User: The target is a DUF3892 domain-containing protein from Burkholderiales: MDKTTLITRQPFDVQVMANDRDITATTPVASVKYNADGSGTRTLKDGRTVSGSWRFINPQQTQIEVTGPEGSSRWVVIALSDRIYRKANIDTGVEFIHLPRGQ

The starting design is an 81-residue minibinder: MDRSDKMFLEQFRKFLEDVIEEIEKLEKEGLLPKDAVKIMLFFIKFFKEGKITKSVAFSALEVFFGEYGLSDYFEEKVKKQ

Predicted complex (target, then binder):
Amino acid sequence: MDKTTLITRQPFDVQVMANDRDITATTPVASVKYNADGSGTRTLKDGRTVSGSWRFINPQQTQIEVTGPEGSSRWVVIALSDRIYRKANIDTGVEFIHLPRGQ
Amino acid sequence: MDRSDKMFLEQFRKFLEDVIEEIEKLEKEGLLPKDAVKIMLFFIKFFKEGKITKSVAFSALEVFFGEYGLSDYFEEKVKKQ
Repeated sequence: MDKTTLITRQPFDVQVMANDRDITATTPVASVKYNADGSGTRTLKDGRTVSGSWRFINPQQTQIEVTGPEGSSRWVVIALSDRIYRKANIDTGVEFIHLPRGQ
Repeated sequence: MDRSDKMFLEQFRKFLEDVIEEIEKLEKEGLLPKDAVKIMLFFIKFFKEGKITKSVAFSALEVFFGEYGLSDYFEEKVKKQ
């Protein structure tokens, strides 16, 4: 299964790691849906949605740029399978762990 | 911190310095581009600062080494520790 399909086929529940700690409880994002057309939607814990975009920025499909109202950020894809999608922020080291929500 | 903990931390610090030197050597030899090296050094820095685990840092390094055809080099020079 190609990487675009693995990222875009279903929404993810999100866990966030910073300073080697699970900070998910204090992070406003609950879930994310990435679309094959390069769009995406974050669902916040209060139920609001935030639109944005995503794209691979290298031919090896190991780096992703995510753009939202707050600006752009760059991430390294450190794991991507049918069970998990993990990315780490290039500037901060903060890790987003994406867990597939249903099929 | 007792004496064996201090020796372990010093040996580990030296190992990280050796990894940094290898990455910078590969950049000087033209085998890793400057932009990739900058990112790799950031992940090492994040690990040294306690911001990420060894597993996260080395997974990121492995990704970059693989991007530039250096997976065997990574296995022998970095992971064999």

How does it sit on the target?

Expert: Every structure and outcome here comes from prediction rather than experiment. The binder docks mainly through its second and third helices. On helix 2, F43 rests against the target's hydrophobic V76, A88 and I90, I39 also meets that I90, and F46 covers the target's I90 to G93 stretch. In the binder's connecting loop, K51 forms backbone-to-backbone hydrogen bonds with target N19 and D20, and I52 touches target G93. On helix 3, V56 meets target I78, V63 meets target T62, and F64 lies against target Q63 and V76. Binder E67 contacts target Q60 and hydrogen-bonds to target T62.

User: With that as the current lead, what do the binder replacements A60F and F64W do?

Expert: This variant is far inferior by the score. On helix 3, A60 only grazes target I78, while F64 already fits against target Q63 and V76. With both enlarged, no reliable pose emerges. Crowding between rings one helical turn apart is plausible, though neither replacement can be singled out.

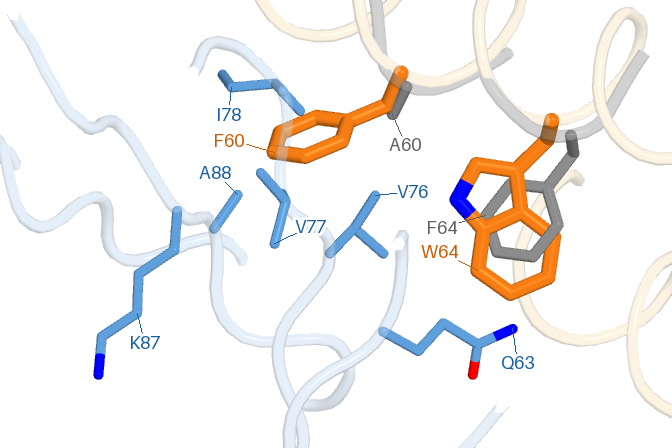
A60F and F64W are overlaid on the earlier pose near target Q63, V76 and I78, with old side chains gray, new ones orange and target residues blue. Only one of the repeated predictions is pictured each time, with dashes for its possible hydrogen bonds; the text follows the consensus of the predictions, so the two can differ.

User: What about F43W alone?

Expert: By the score, it is far inferior. Phenylalanine nestles among target V76, A88 and I90, but with tryptophan the binder cannot be placed with confidence. Both are aromatic, so this patch seems to select for size and shape.

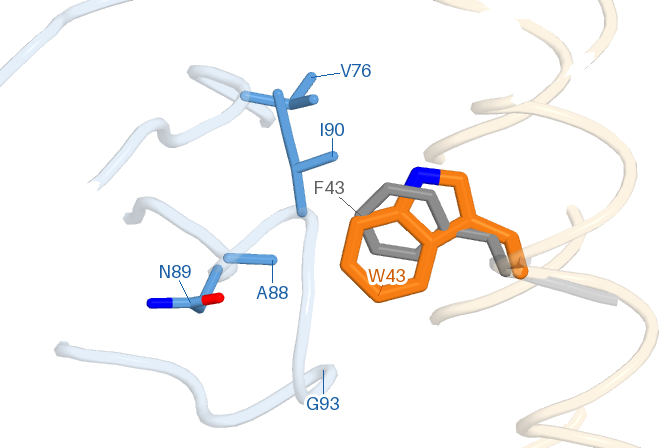
F43W is laid onto the earlier pose beside target V76, A88 and I90.

User: And A60M with F64K?

Expert: The pair is inferior by a wide margin, with no dependable docking. Methionine adds bulk where alanine just reaches target I78, and lysine puts a charge where a ring covers target Q63 and V76. Either could disrupt the fit.

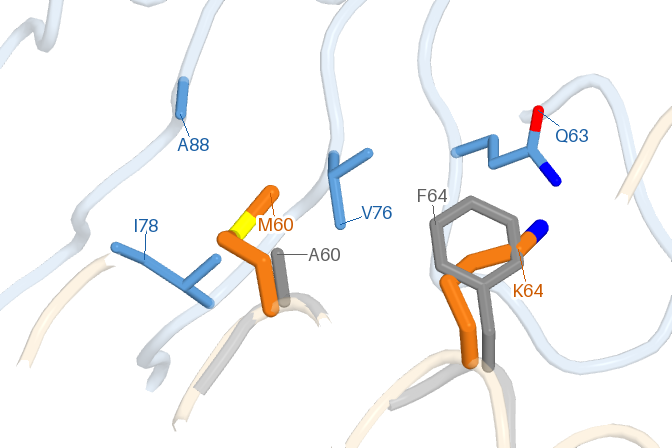
A60M and F64K appear on the earlier pose with target Q63, V76 and I78.

User: How do D35E and K77A fare?

Expert: They are superior by the score, and this variant becomes the current lead. Neither position 35 on helix 2 nor 77 on helix 4 holds a steady target contact, before or after. Elsewhere, binder E67 gains a salt bridge to target K3, T53 meets target D20 and Y68 meets target Q60, while K51 loses its backbone bond to target D20. Any benefit looks indirect and cannot be assigned to one replacement.

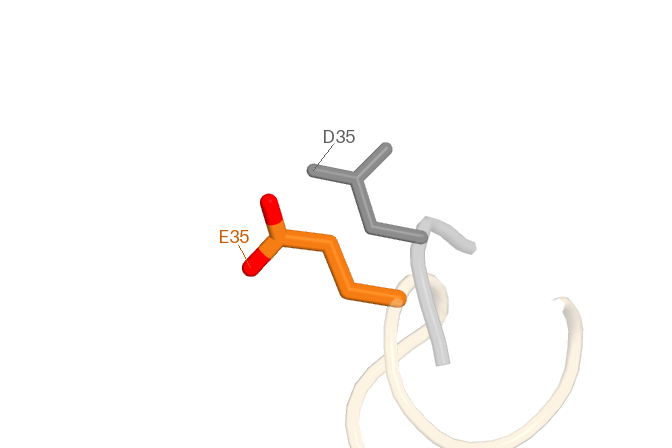
D35E is shown with no target residue near enough to draw.

User: What happens with F46Y and F64E?

Expert: The result is far inferior by the score. F46 normally spans target I90 to G93 and F64 covers target V76, but the variant has no convincing pose. Both replacements add polarity, and burying a hydroxyl or carboxylate without a partner may be costly.

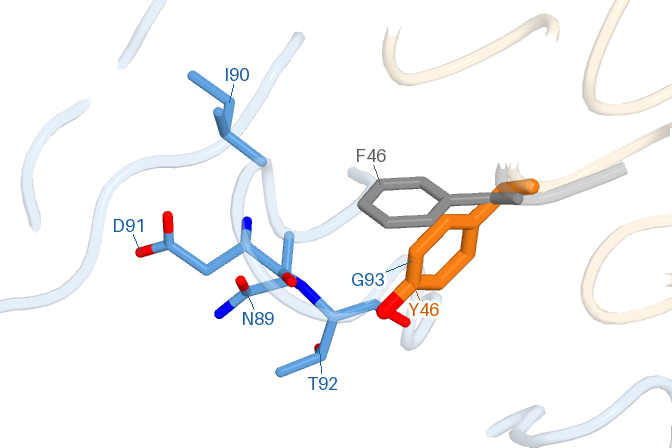
F46Y is superimposed on the earlier pose along target N89 to G93.

User: Suppose the replacements are K51Y and S59R?

Expert: That variant is markedly inferior, and its placement is uncertain. In the current lead, the K51 backbone bonds to target N19, and S59 on helix 3 brushes target I78 and R86. Arginine might be repelled by that R86, or tyrosine might unsettle the binder's loop.

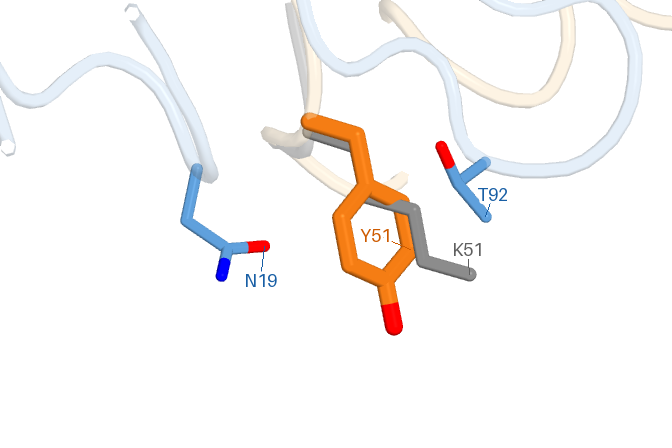
K51Y is set on the earlier pose near target N19 and T92.

User: Does R13Y change anything?

Expert: It is about level by the score, so it is not carried forward. This helix 1 position makes no lasting target contact as arginine or tyrosine, which fits the lack of effect.

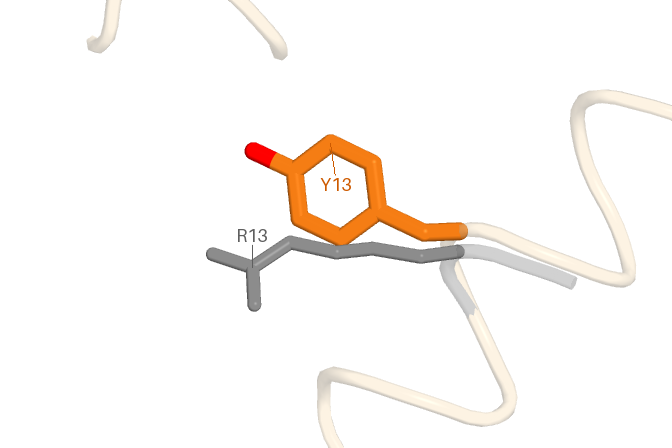
R13Y is shown without target residues, as none lies close enough.

User: What of I39L together with F64S?

Expert: By the score they are far inferior, and no trustworthy pose remains. Leucine changes the branching of the side chain against target I90, while serine removes most of the nonpolar surface facing target V76. Lost packing at either site could be responsible.

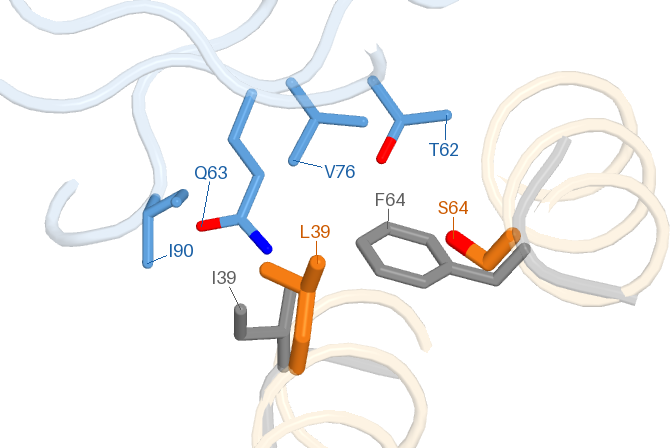
I39L and F64S are overlaid on the earlier pose with target T62, Q63, V76 and I90.

User: And I39T with V63W?

Expert: This is also far inferior, with no reliable docking. Threonine offers target I90 less hydrophobic surface than isoleucine does. Tryptophan may be too large for the spot where valine meets target T62 and I78. The two effects cannot be separated.

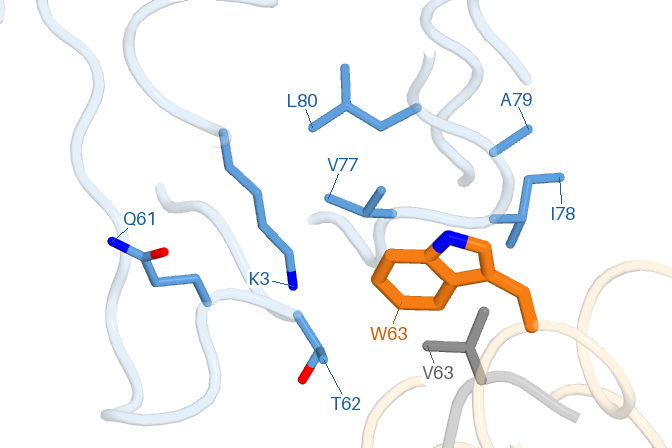
V63W is shown among target residues including T62, V77 and I78.

User: How does T53S compare?

Expert: It is superior by the score and joins the current lead. In the binder's loop, threonine presses against target D20, whereas serine only skims it. Dropping a methyl group beside a charged residue while keeping the hydroxyl may ease the fit, though the contacts alone do not explain the gain.

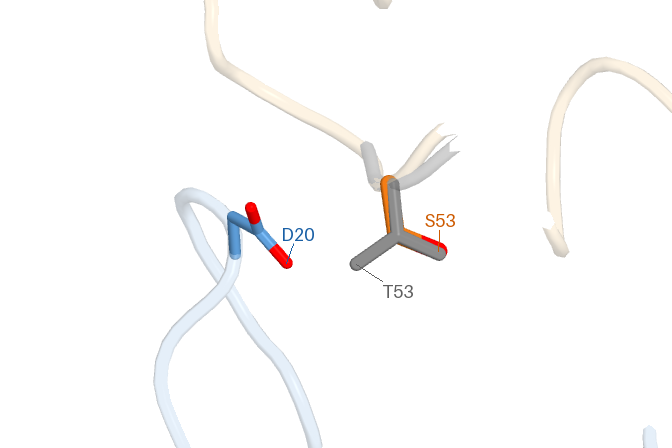
T53S is shown beside target D20.

User: What does S59L do?

Expert: Leucine proves superior by the score and is kept. In the current lead, serine already lies against target I78, and leucine has the same partner. A larger nonpolar side chain probably covers that hydrophobic strand residue better than a small hydroxyl-bearing one.

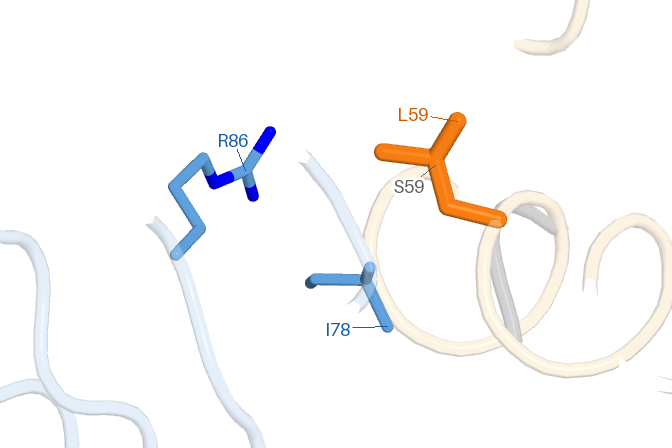
S59L is shown with target I78 and R86.

User: What about E35M and F42W?

Expert: Together they are far inferior by the score. In the current lead's model, E35 now forms a salt bridge with target R74, and F42 on helix 2 grazes target I90. The variant has no dependable pose. Methionine cannot keep the charge pair and tryptophan adds bulk, so both are suspects.

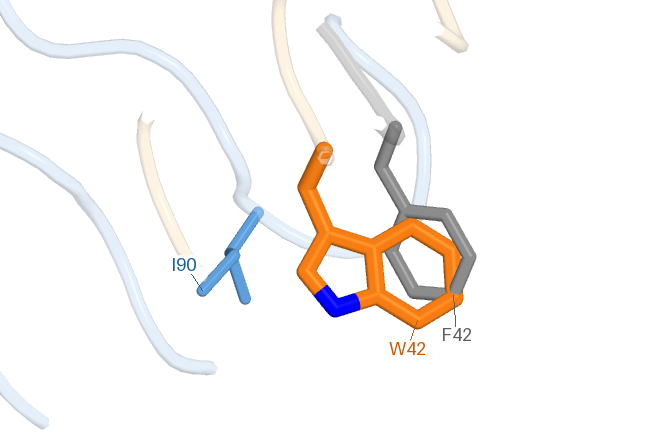
F42W is shown next to target I90.

User: And if F43W comes with L59Y?

Expert: That combination is greatly inferior. The packing of F43 on target V76, A88 and I90, and of L59 on target I78, gives way to an uncertain placement. F43W alone has the same effect on the starting design, so this says little about tyrosine.

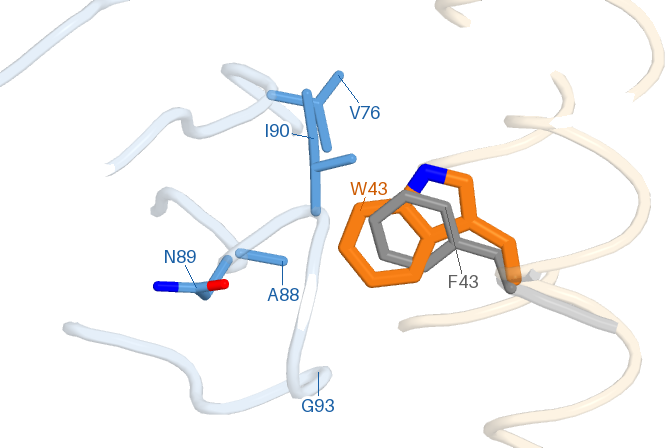
F43W is placed on the earlier pose near target V76, A88, I90 and G93.

User: How do F42L and A60G turn out?

Expert: They are inferior by the score. Position 42 still just reaches target I90, and position 60 still just reaches target I78. However, binder F43 loses its contact with target I90, and K51 loses the backbone bond to target D20 that the current lead has regained. Glycine may loosen helix 3, but its role is not isolated.

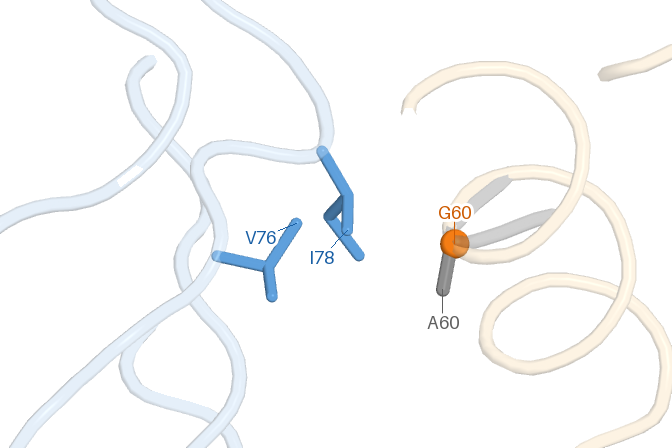
A60G is shown with target V76 and I78.

User: What comes of V56L with L59Y?

Expert: The score puts this variant as far inferior. L56 keeps valine's contact with target I78 and also reaches target A88 and E95, while Y59 makes only glancing contact with the I78 that leucine covers. Poorer packing there or crowding at 56 may be the cause. Extra contacts need not mean a better fit.

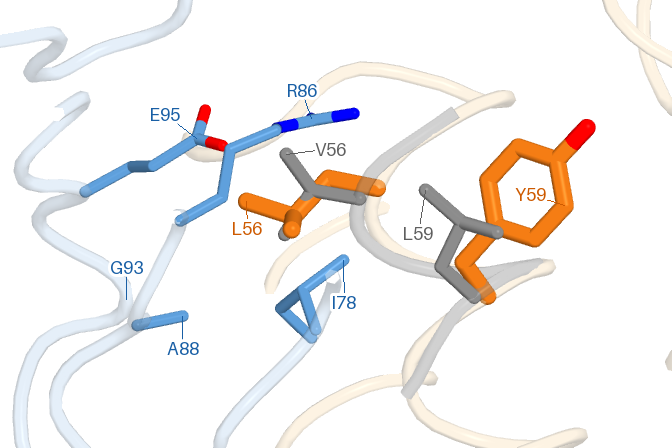
V56L and L59Y are shown near target I78, R86, A88 and E95.

User: And V63Y plus E67S?

Expert: They are far inferior by the score, leaving no credible pose. In the current lead, V63 sits against target T62 and V76. E67 hydrogen-bonds to target N58 and T62, and has a backbone hydrogen bond with target Q60. Serine is probably too short for that network, and tyrosine, like tryptophan, may be oversized at 63.

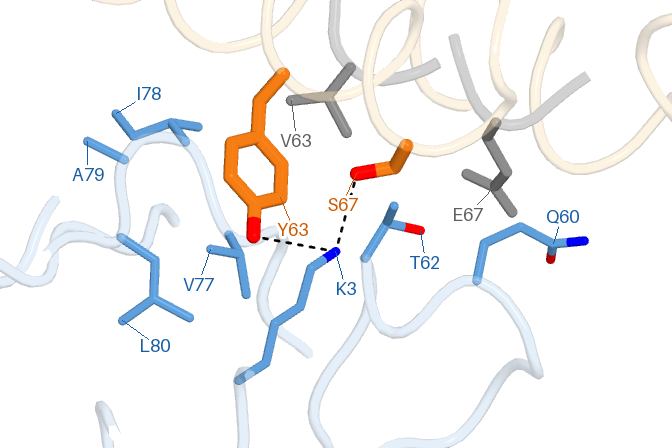
V63Y and E67S are shown with target residues including Q60, T62 and I78.

User: What does K51D do by itself?

Expert: It leaves the design far inferior by the score. K51 bonds to target N19 and D20 through its backbone, which aspartate could also do in principle, yet the docking becomes unreliable. The side chain therefore seems to matter. Lysine's positive charge may suit the acidic target D20, an advantage that tyrosine would remove and aspartate reverse.

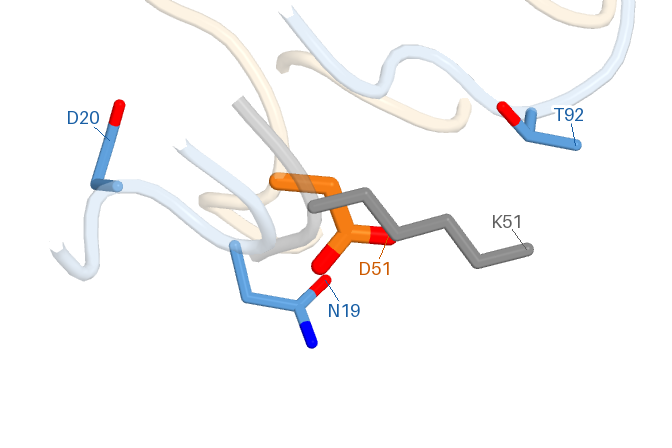
K51D is shown near target N19, D20 and T92.

User: How about F42N with F64L?

Expert: This variant is superior by the score and becomes the current lead. Where F42 merely brushes target I90, asparagine hydrogen-bonds to its backbone. L64 touches target Q63 and V76 more lightly than phenylalanine does but remains nonpolar, and binder E67 gains contact with target Q63. The new hydrogen bond is an appealing explanation, though neither replacement is tested alone.

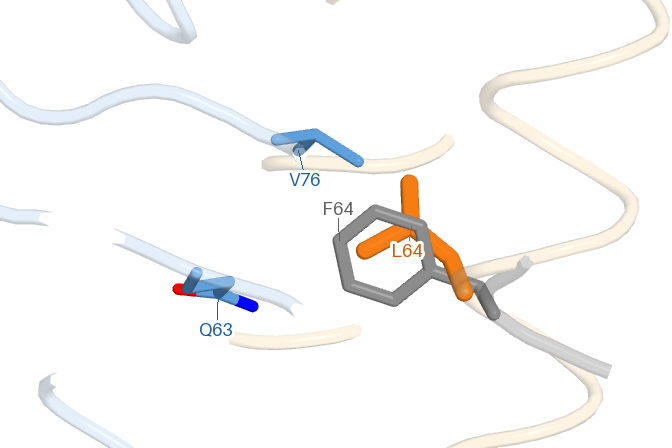
F64L is shown beside target Q63 and V76.

User: Which design is best overall?

Expert: The current lead, carrying D35E, F42N, T53S, S59L, F64L and K77A, is far superior to the start by the score, and its interface is confidently predicted. Its sequence is: MDRSDKMFLEQFRKFLEDVIEEIEKLEKEGLLPKEAVKIMLNFIKFFKEGKISKSVAFLALEVLFGEYGLSDYFEEAVKKQ

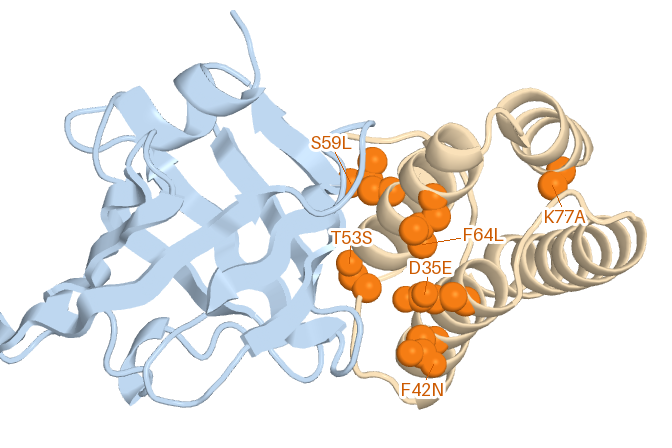
The whole final complex shows the target in pale blue, the binder in pale orange and side chains that differ from the start as orange spheres.

User: What does this target want from a binder?

Expert: The predictions favor closely fitted hydrophobic side chains over target V76, I78, A88 and I90. The binder supplies I39, F43 and F46 from helix 2, and the aliphatic V56, L59 and V63 from helix 3, with alanine at 60 and leucine or phenylalanine at 64.

Around that core, they favor polar partners: E35 for target R74, N42 for the backbone of target I90, K51 and a small S53 beside target D20, and E67 for target N58, Q60, T62 and Q63.

The clearest things to avoid are tryptophan at 43 and aspartate at 51, each tested alone. Less certainly, since the evidence comes from paired replacements, the predictions disfavor large aromatics at 59, 60 and 63, tryptophan or a polar or charged residue at 64, and the loss of either glutamate at 35 or 67.